Biochemist: Which surface of the target does this binder cover? The target is a Bet v I/Major latex protein domain-containing protein from Aristolochia fimbriata.

Target sequence: MATGGLIRGEQIISVDIPFSASKVWEVYANTHQLAQIFKSVPASGFKDIQVVGDGGVGSHIIVTFKPGNPLKQFRETVMILDHQRKVKEVEVTEGGFLNLGFTSFHTRFQILPKGPDMATVTKIMRYNVREDSAANLSLASANDNPYQVEAVEAFLNGSSTSN

Starting binder, a 69-residue minibinder: GDRRIDIIITLTYKDDDGNEKWVRAFIIIIRTPSGEIYIYIYIRRSSPDDEDTLKLLLPLLEVIISQLQ

Predicted starting complex, target first:
């Protein structure tokens, strides 16, 4: 028989941000800018984020974690960058989760309008992990989304003359 | 104003008989301007006596809650 079964997981985390969906999307759609913002978010545990390519579909994102993180480093590939739907999706294509019993790992960001000056940032992680590696499920966390959104909010506040 | 975080977690697998088993948690976290944190958790399962999917979910919930408090 083939190896044991898989656990399919999905985490959806939504956080509101007091900027229009269009303004928020300008940040999320800019892969290089977003990497600069995200690399300094303490809750994410990143040591570095490097973008290879122009930031559009097919570009790679190399995420390096601080020492002690079991994920160590992985490469993501930008699979979707849909400006009309405001959806960005990346897939882990090498390392990290794939070394820890995961057979697939995708992260999607979707920016939804919630009024003229308000949006919801939804982070969606979808994955499969082998049942015999279920102890590693806790590594698959989108809990940094609220802190990532705070960093984007701070960036947007610094780009405006409000207050 | 209050800051609201909405979380939905779904774990799905097939048992030895090929039946799909799943568990889903709905978590709402509210942080008030004064720093108070309120956490509401609601759990659904493919059947009410399915303990196997719950055992998968509980450690993940513990990590999520500790990280967001």
């Amino acid at each position: 028989m083939a190896t044991g079964g898989l656990i399919r997981g999905e985490q959806i985390i939504s956080v509101d941000i007091p900027f229009s969906a269009s303004k928020v999307w300008e940040v999320y759609a800019n892969t290089h800018q977003l990497a600069q913002i995200f690399k300094s978010v303490p809750a994410s545990g990143f040591k570095d984020i490097q973008v290879v390519g122009d930031g559009g579909v097919g570009s790679h994102i190399i995420v390096t974690f601080k020492p002690g993180n079991p994920l160590k480093q992985f490469r993501e590939t930008v699979m979707i960058l849909d400006h009309q739907r405001k959806v960005k999706e990346v897939e882990v294509t090498e390392g990290g989760f794939l070394n820890l019993g995961f057979t697939s790992f995708h992260t999607r960001f979707q920016i939804l309008p919630k009024g003229p000056d308000m949006a919801t940032v939804t982070k969606i992680m979808r994955y499969n992990v082998r049942e015999d590696s279920a102890a590693n499920l806790s590594l698959a966390s989108a809990n940094d989304n609220p802190y990532q959104v705070e960093a984007v909010e701070a960036f947007l506040n610094g780009s405006s003359t409000s207050n | 104003g209050d800051r609201r975080i909405d979380i939905i977690i779904t774990l799905t697998y097939k048992d030895d008989d090929g039946n799909e088993k799943w568990v889903r948690a709905f978590i709402i976290i509210i942080r008030t301007p004064s720093g108070e944190i309120y956490i509401y958790i609601y759990i659904r399962r493919s059947s009410p006596d399915d303990e196997d999917t719950l055992k998968l979910l509980l450690p993940l919930l513990e990590v999520i809650i500790s990280q967001l408090q």

Structural biologist: The binder's first strand pairs with the target strand from Arg8 to Ser14, while its helix lies against the target around Leu137 to Tyr147. All structures and outcomes here are computed, not measured.

Biochemist: Each step changes the best binder so far, the parent sequence. Would the swap I8V make predicted binding better or worse?

Structural biologist: Neither. Binder residue 8, in the first strand, hydrogen-bonds to target Ile12 through its backbone, which valine does equally well.

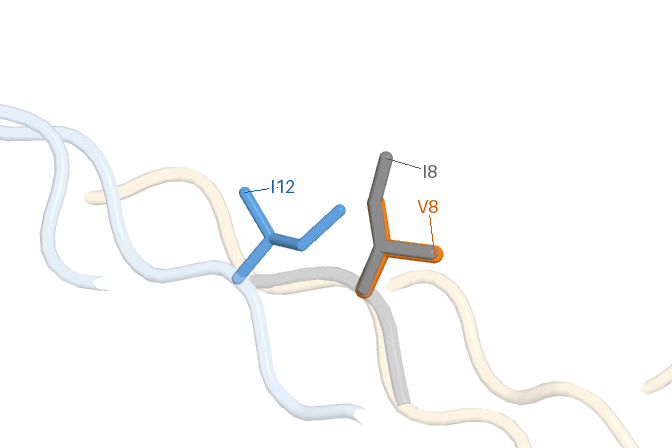
I8V beside target Ile12, with the old side chain gray, the new one orange and the target blue. Here and below, any dashes link polar atoms that lie close in one sampled model; the discussion ignores those that don't recur across predictions.

Biochemist: Y13F: predicted gain, loss or wash?

Structural biologist: A wash. Either ring rests against target Ile7, so the hydroxyl seems dispensable.

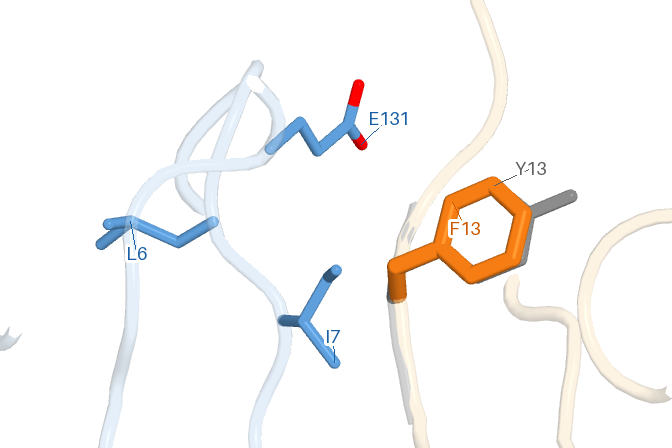
Y13F with target Leu6, Ile7 and Glu131.

Biochemist: Does modelled binding rise after T12I?

Structural biologist: No, it stays flat. Isoleucine loses threonine's packing against target Arg8 but keeps the backbone hydrogen bond to it.

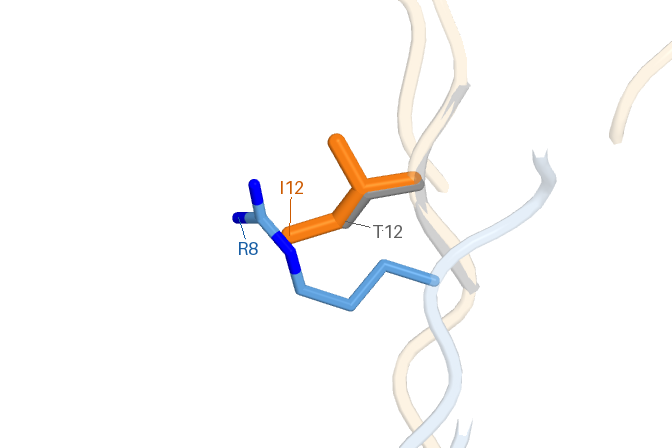
T12I with target Arg8.

Biochemist: Is D6W bad news for predicted binding?

Structural biologist: Neither good nor bad. The backbone bond to target Ser14 persists, and tryptophan adds contact with Ser14 and Asp16. Those polar residues probably offer a large ring little reward.

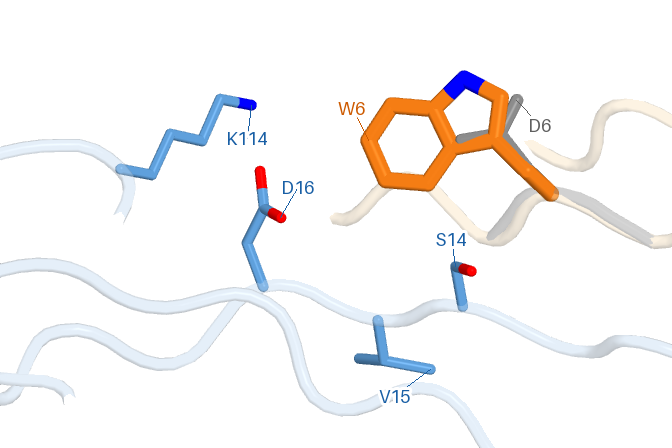
D6W with target Ser14, Val15 and Asp16.

Biochemist: Would I7R be expected to bind better or worse?

Structural biologist: Better, and it becomes the parent sequence. Isoleucine in this strand position only lies against target Ile13. Arginine keeps that contact, hydrogen-bonds to target Gln11 and forms a salt bridge with Asp144. Reaching those polar neighbours plausibly helps, though contacts along the binder's helix shift too.

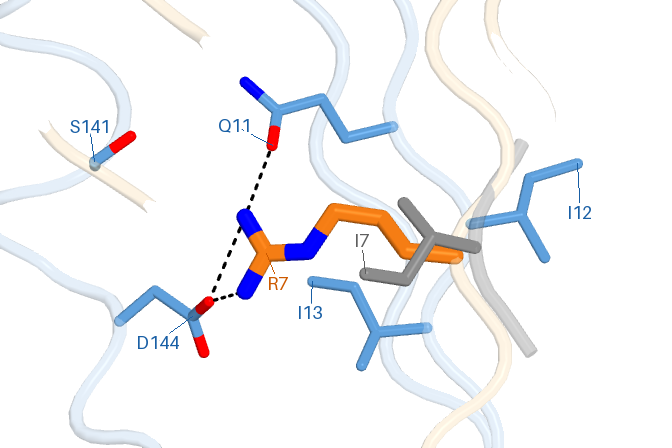
I7R with target Gln11, Ile13 and Asp144.

Biochemist: A quick check on R4P: computed gain, loss or wash?

Structural biologist: A large loss. Binder Arg4 only grazes target Ser14 and Val15, and proline grazes just Ser14. But proline lacks an amide hydrogen and restricts the backbone, so it may distort the strand. Binder Gln67 and Leu68 also lose contact with target Pro146.

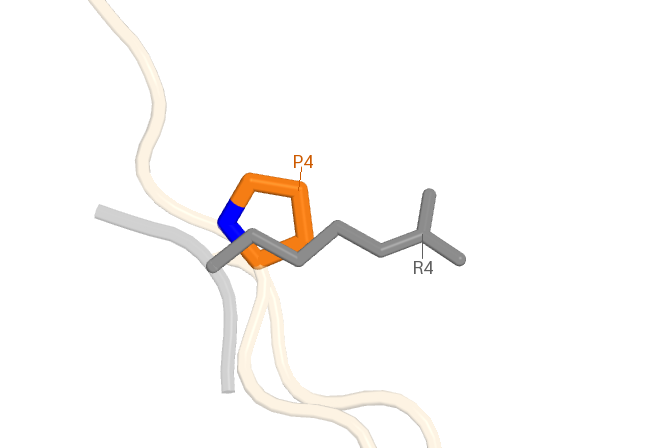
Close-up of R4P, with no target residue near enough to draw.

Biochemist: Does predicted binding rise with L68I?

Structural biologist: No, it holds level. In the binder's tail, both side chains sit against target Pro146. A backbone hydrogen bond to target Tyr147 disappears without evident cost.

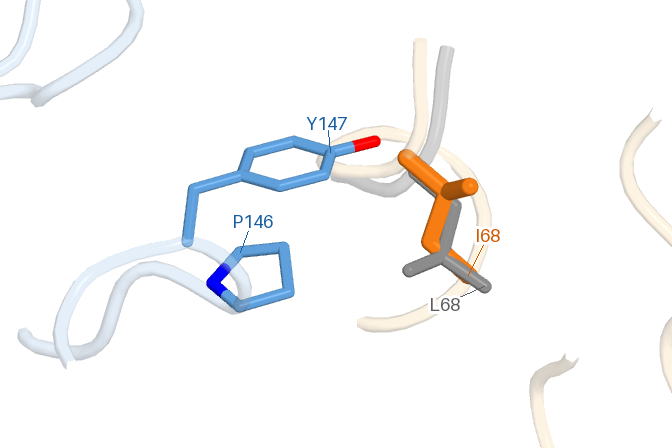
L68I with target Pro146 and Tyr147.

Biochemist: Are K14N, R31M and V63A together bad news in the model?

Structural biologist: No, good news, and all three enter the parent sequence. In the binder's second strand, methionine keeps arginine's contact with target Tyr147 but gives up its salt bridge to Glu150, against which binder Arg3 now packs. Before and after, binder residue 14 only brushes target Glu131, and residue 63 brushes Ser138 and Ser141. Methionine suits an aromatic neighbour, but no single swap can take the credit.

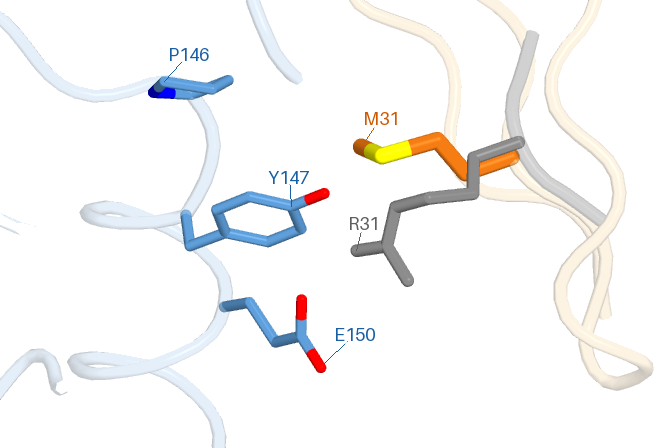
R31M with target Pro146, Tyr147 and Glu150.

Biochemist: Would Q69Y leave predicted binding worse or better?

Structural biologist: Neither. The binder's terminal residue loses its backbone bond to target Tyr147 and has no stable contact left, but binder Leu68 picks up such a bond, perhaps compensating.

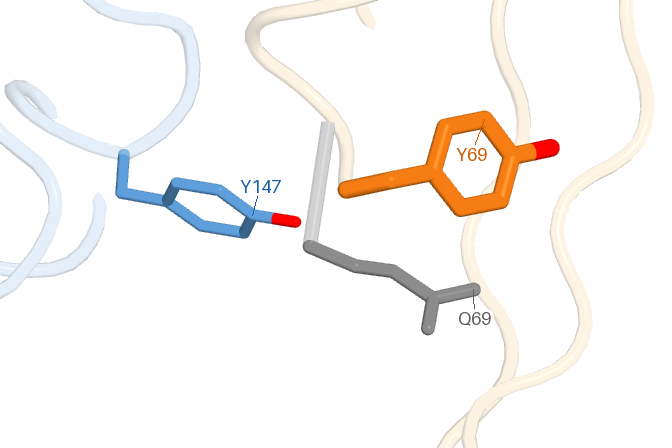
Q69Y with target Tyr147.

Biochemist: L60R, A63I and I64V, all in the helix: modelled gain, loss or wash?

Structural biologist: A large loss. Binder Leu60 rests on target Ser138; arginine adds contact with Leu137 and hydrogen bonds to Gln11, Tyr127 and Ser141. Binder Ile63 presses on the target serines that alanine only brushes, while residue 64 stays marginal. Binder Gln69 loses its bond to target Tyr147. Crowding or a partly buried charge may outweigh the new bonds, but the culprit isn't isolated.

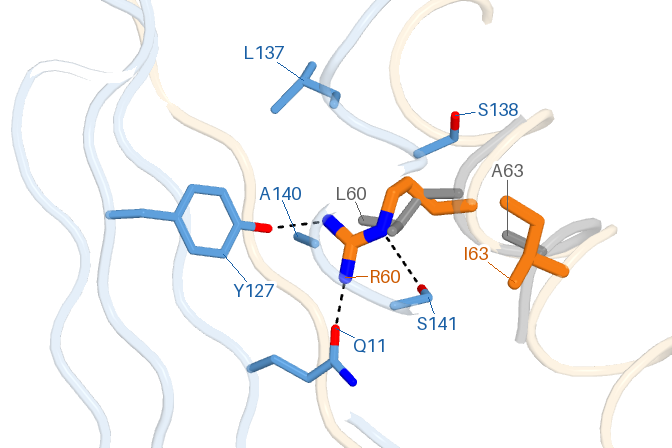
L60R and A63I with target Gln11, Tyr127, Leu137, Ser138 and Ser141.

Biochemist: Is binding predicted to rise after I9Y?

Structural biologist: No, it falls sharply. Both side chains pack against target Gln11, and tyrosine even hydrogen-bonds to it. The contacts don't explain the drop; the ring may be too bulky for this strand position.

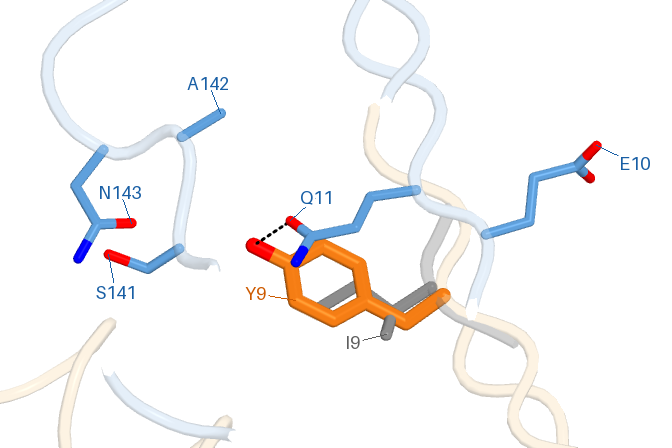
I9Y with target Gln11, Ser141 and Asn143.

Biochemist: Do G1P, R7Y and A63V spell bad news for expected binding?

Structural biologist: Neither good nor bad. Binder residue 1 stays free of stable contacts. Tyr7 keeps target Ile13 but loses arginine's bonds to Gln11 and Asp144. Meanwhile binder Val63 settles against target Ser138 and Ser141, binder Leu60 reaches target Gln11 and Leu137, and binder Arg3 forms a salt bridge with target Glu150. These may offset the loss, so arginine isn't indispensable at position 7.

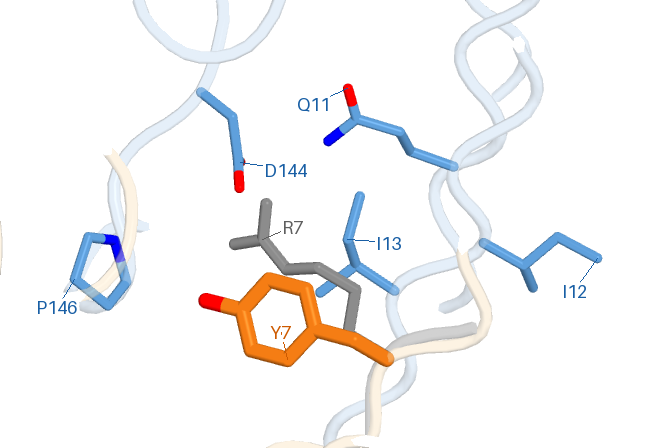
R7Y with target Gln11, Ile13 and Asp144.

Biochemist: Would R3K make modelled binding worse or better?

Structural biologist: Neither. Lysine drops arginine's packing on target Val15 and Glu150 but keeps the salt bridge to Glu153, suggesting that the charge is enough.

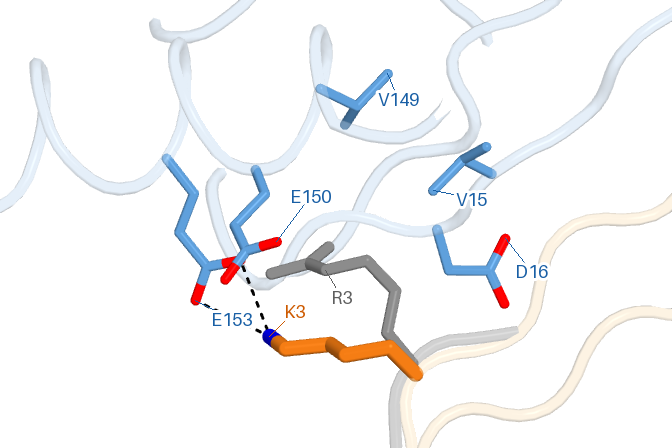
R3K with target Val15, Glu150 and Glu153.

Biochemist: R7K, Y13Q and L56D: predicted gain, loss or wash?

Structural biologist: A loss. Lysine still touches target Ile13 but trades Gln11 and Asp144 for hydrogen bonds to Asn143 and the Ser141 backbone. Binder residues 13 and 56 still meet target Ile7, now with polar side chains poorly suited to its hydrocarbon. Any of these changes could be responsible.

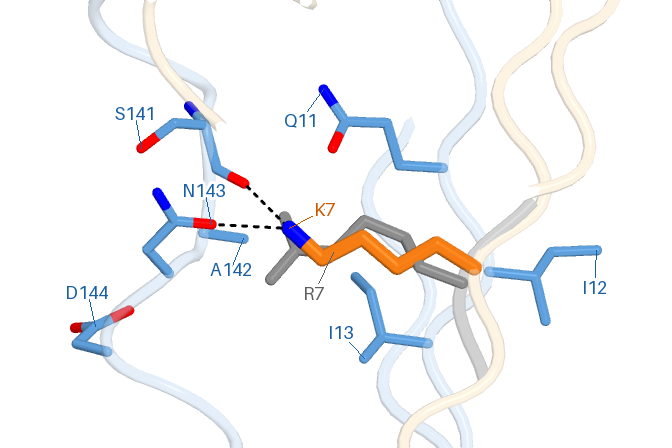
R7K with target Gln11, Ile13, Ser141, Asn143 and Asp144.

Biochemist: Does computed binding rise with Y13F, N14S and L60V?

Structural biologist: No, it stays flat. Binder Phe13 keeps target Ile7, and Ser14 skims target Glu131 as asparagine does. Binder Val60 retains target Ser138 and adds Leu137, so a smaller hydrophobic residue seems acceptable there.

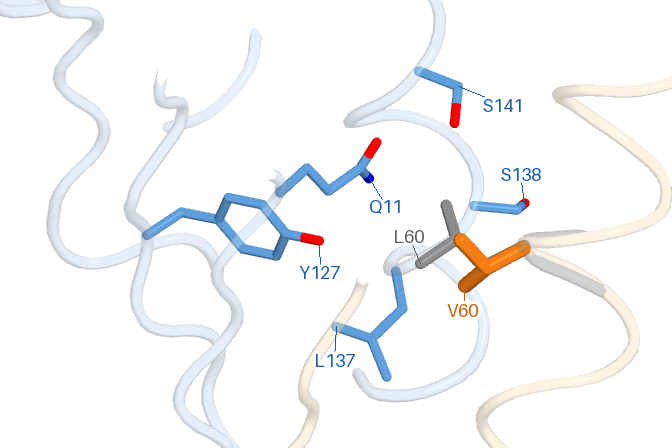
L60V with target Leu137, Ser138 and Ser141.

Biochemist: Are D6N, I8Y and E20R bad news for the prediction?

Structural biologist: Neither good nor bad. Binder residues 6 and 8 keep their backbone bonds to target Ser14 and Ile12, which may explain their tolerance. In the second strand, residue 20 loses its faint contact with target Arg8, and binder Thr12 stops packing there too.

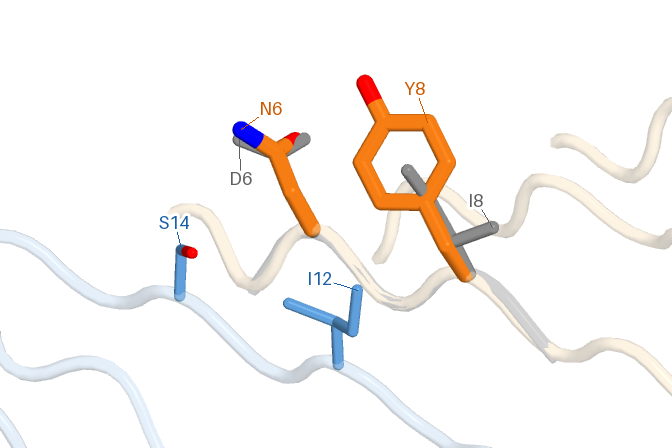
D6N and I8Y with target Ile12 and Ser14.

Biochemist: Would R3K, I9P and T12W be expected to bind better or worse?

Structural biologist: Far worse. Binder Lys3 again holds only target Glu153. Binder Trp12 keeps its backbone bond and spreads from target Arg8 onto Gly9 and Glu10. Binder Pro9 still touches target Gln11, but binder Leu60 and Gln69 lose their target contacts. Since R3K alone is neutral, I suspect proline disturbs the strand, though tryptophan may contribute.

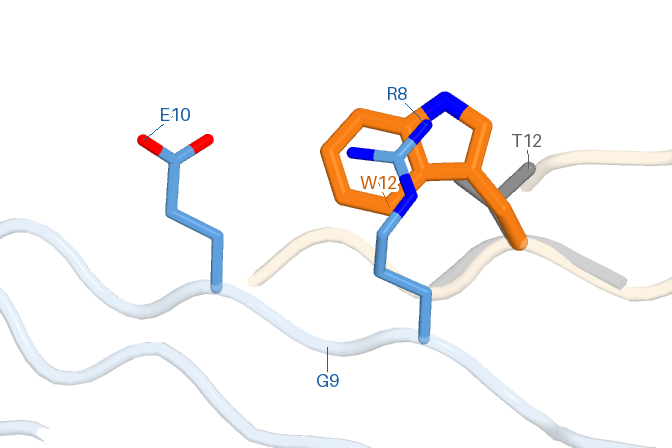
T12W with target Arg8, Gly9 and Glu10.

Biochemist: Which design is best overall?

Structural biologist: The one carrying I7R, K14N, R31M and V63A. It is predicted to bind better than the start, with a confidently modelled interface.

Final sequence: GDRRIDRIITLTYNDDDGNEKWVRAFIIIIMTPSGEIYIYIYIRRSSPDDEDTLKLLLPLLEAIISQLQ

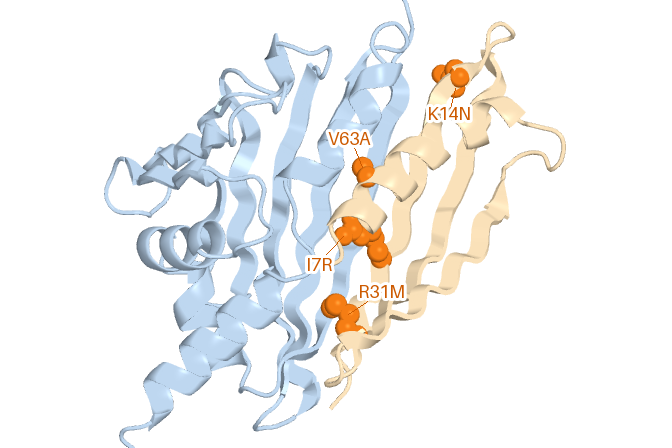
The final complex, with the target pale blue, the binder pale orange and the changed side chains as orange spheres.

Biochemist: So what does this target want from a binder?

Structural biologist: The predictions favor an intact strand pairing, with binder residues 6, 8, 10 and 12 bonded through their backbones to target Ser14, Ile12, Glu10 and Arg8. Side chains at 6 and 8 can vary widely. They favor arginine over isoleucine at 7, reaching target Gln11 and Asp144, and isoleucine over tyrosine at 9. Either arginine or lysine at 3 serves target Glu153.

The best design also keeps hydrophobic side chains on the target's hydrophobic spots: binder Ile5 on Val15 and Pro146, Leu11 on Leu137, Tyr13 and Leu56 on Ile7, Met31 on Tyr147 and Leu68 on Pro146.

The predictions argue against proline in the first strand and a bulky ring at 9. Less certainly, since those swaps come in groups, they disfavor polar residues facing target Ile7 and arginine at 60 alongside a bulkier 63. Extra hydrogen bonds alone are no guarantee of better predicted binding.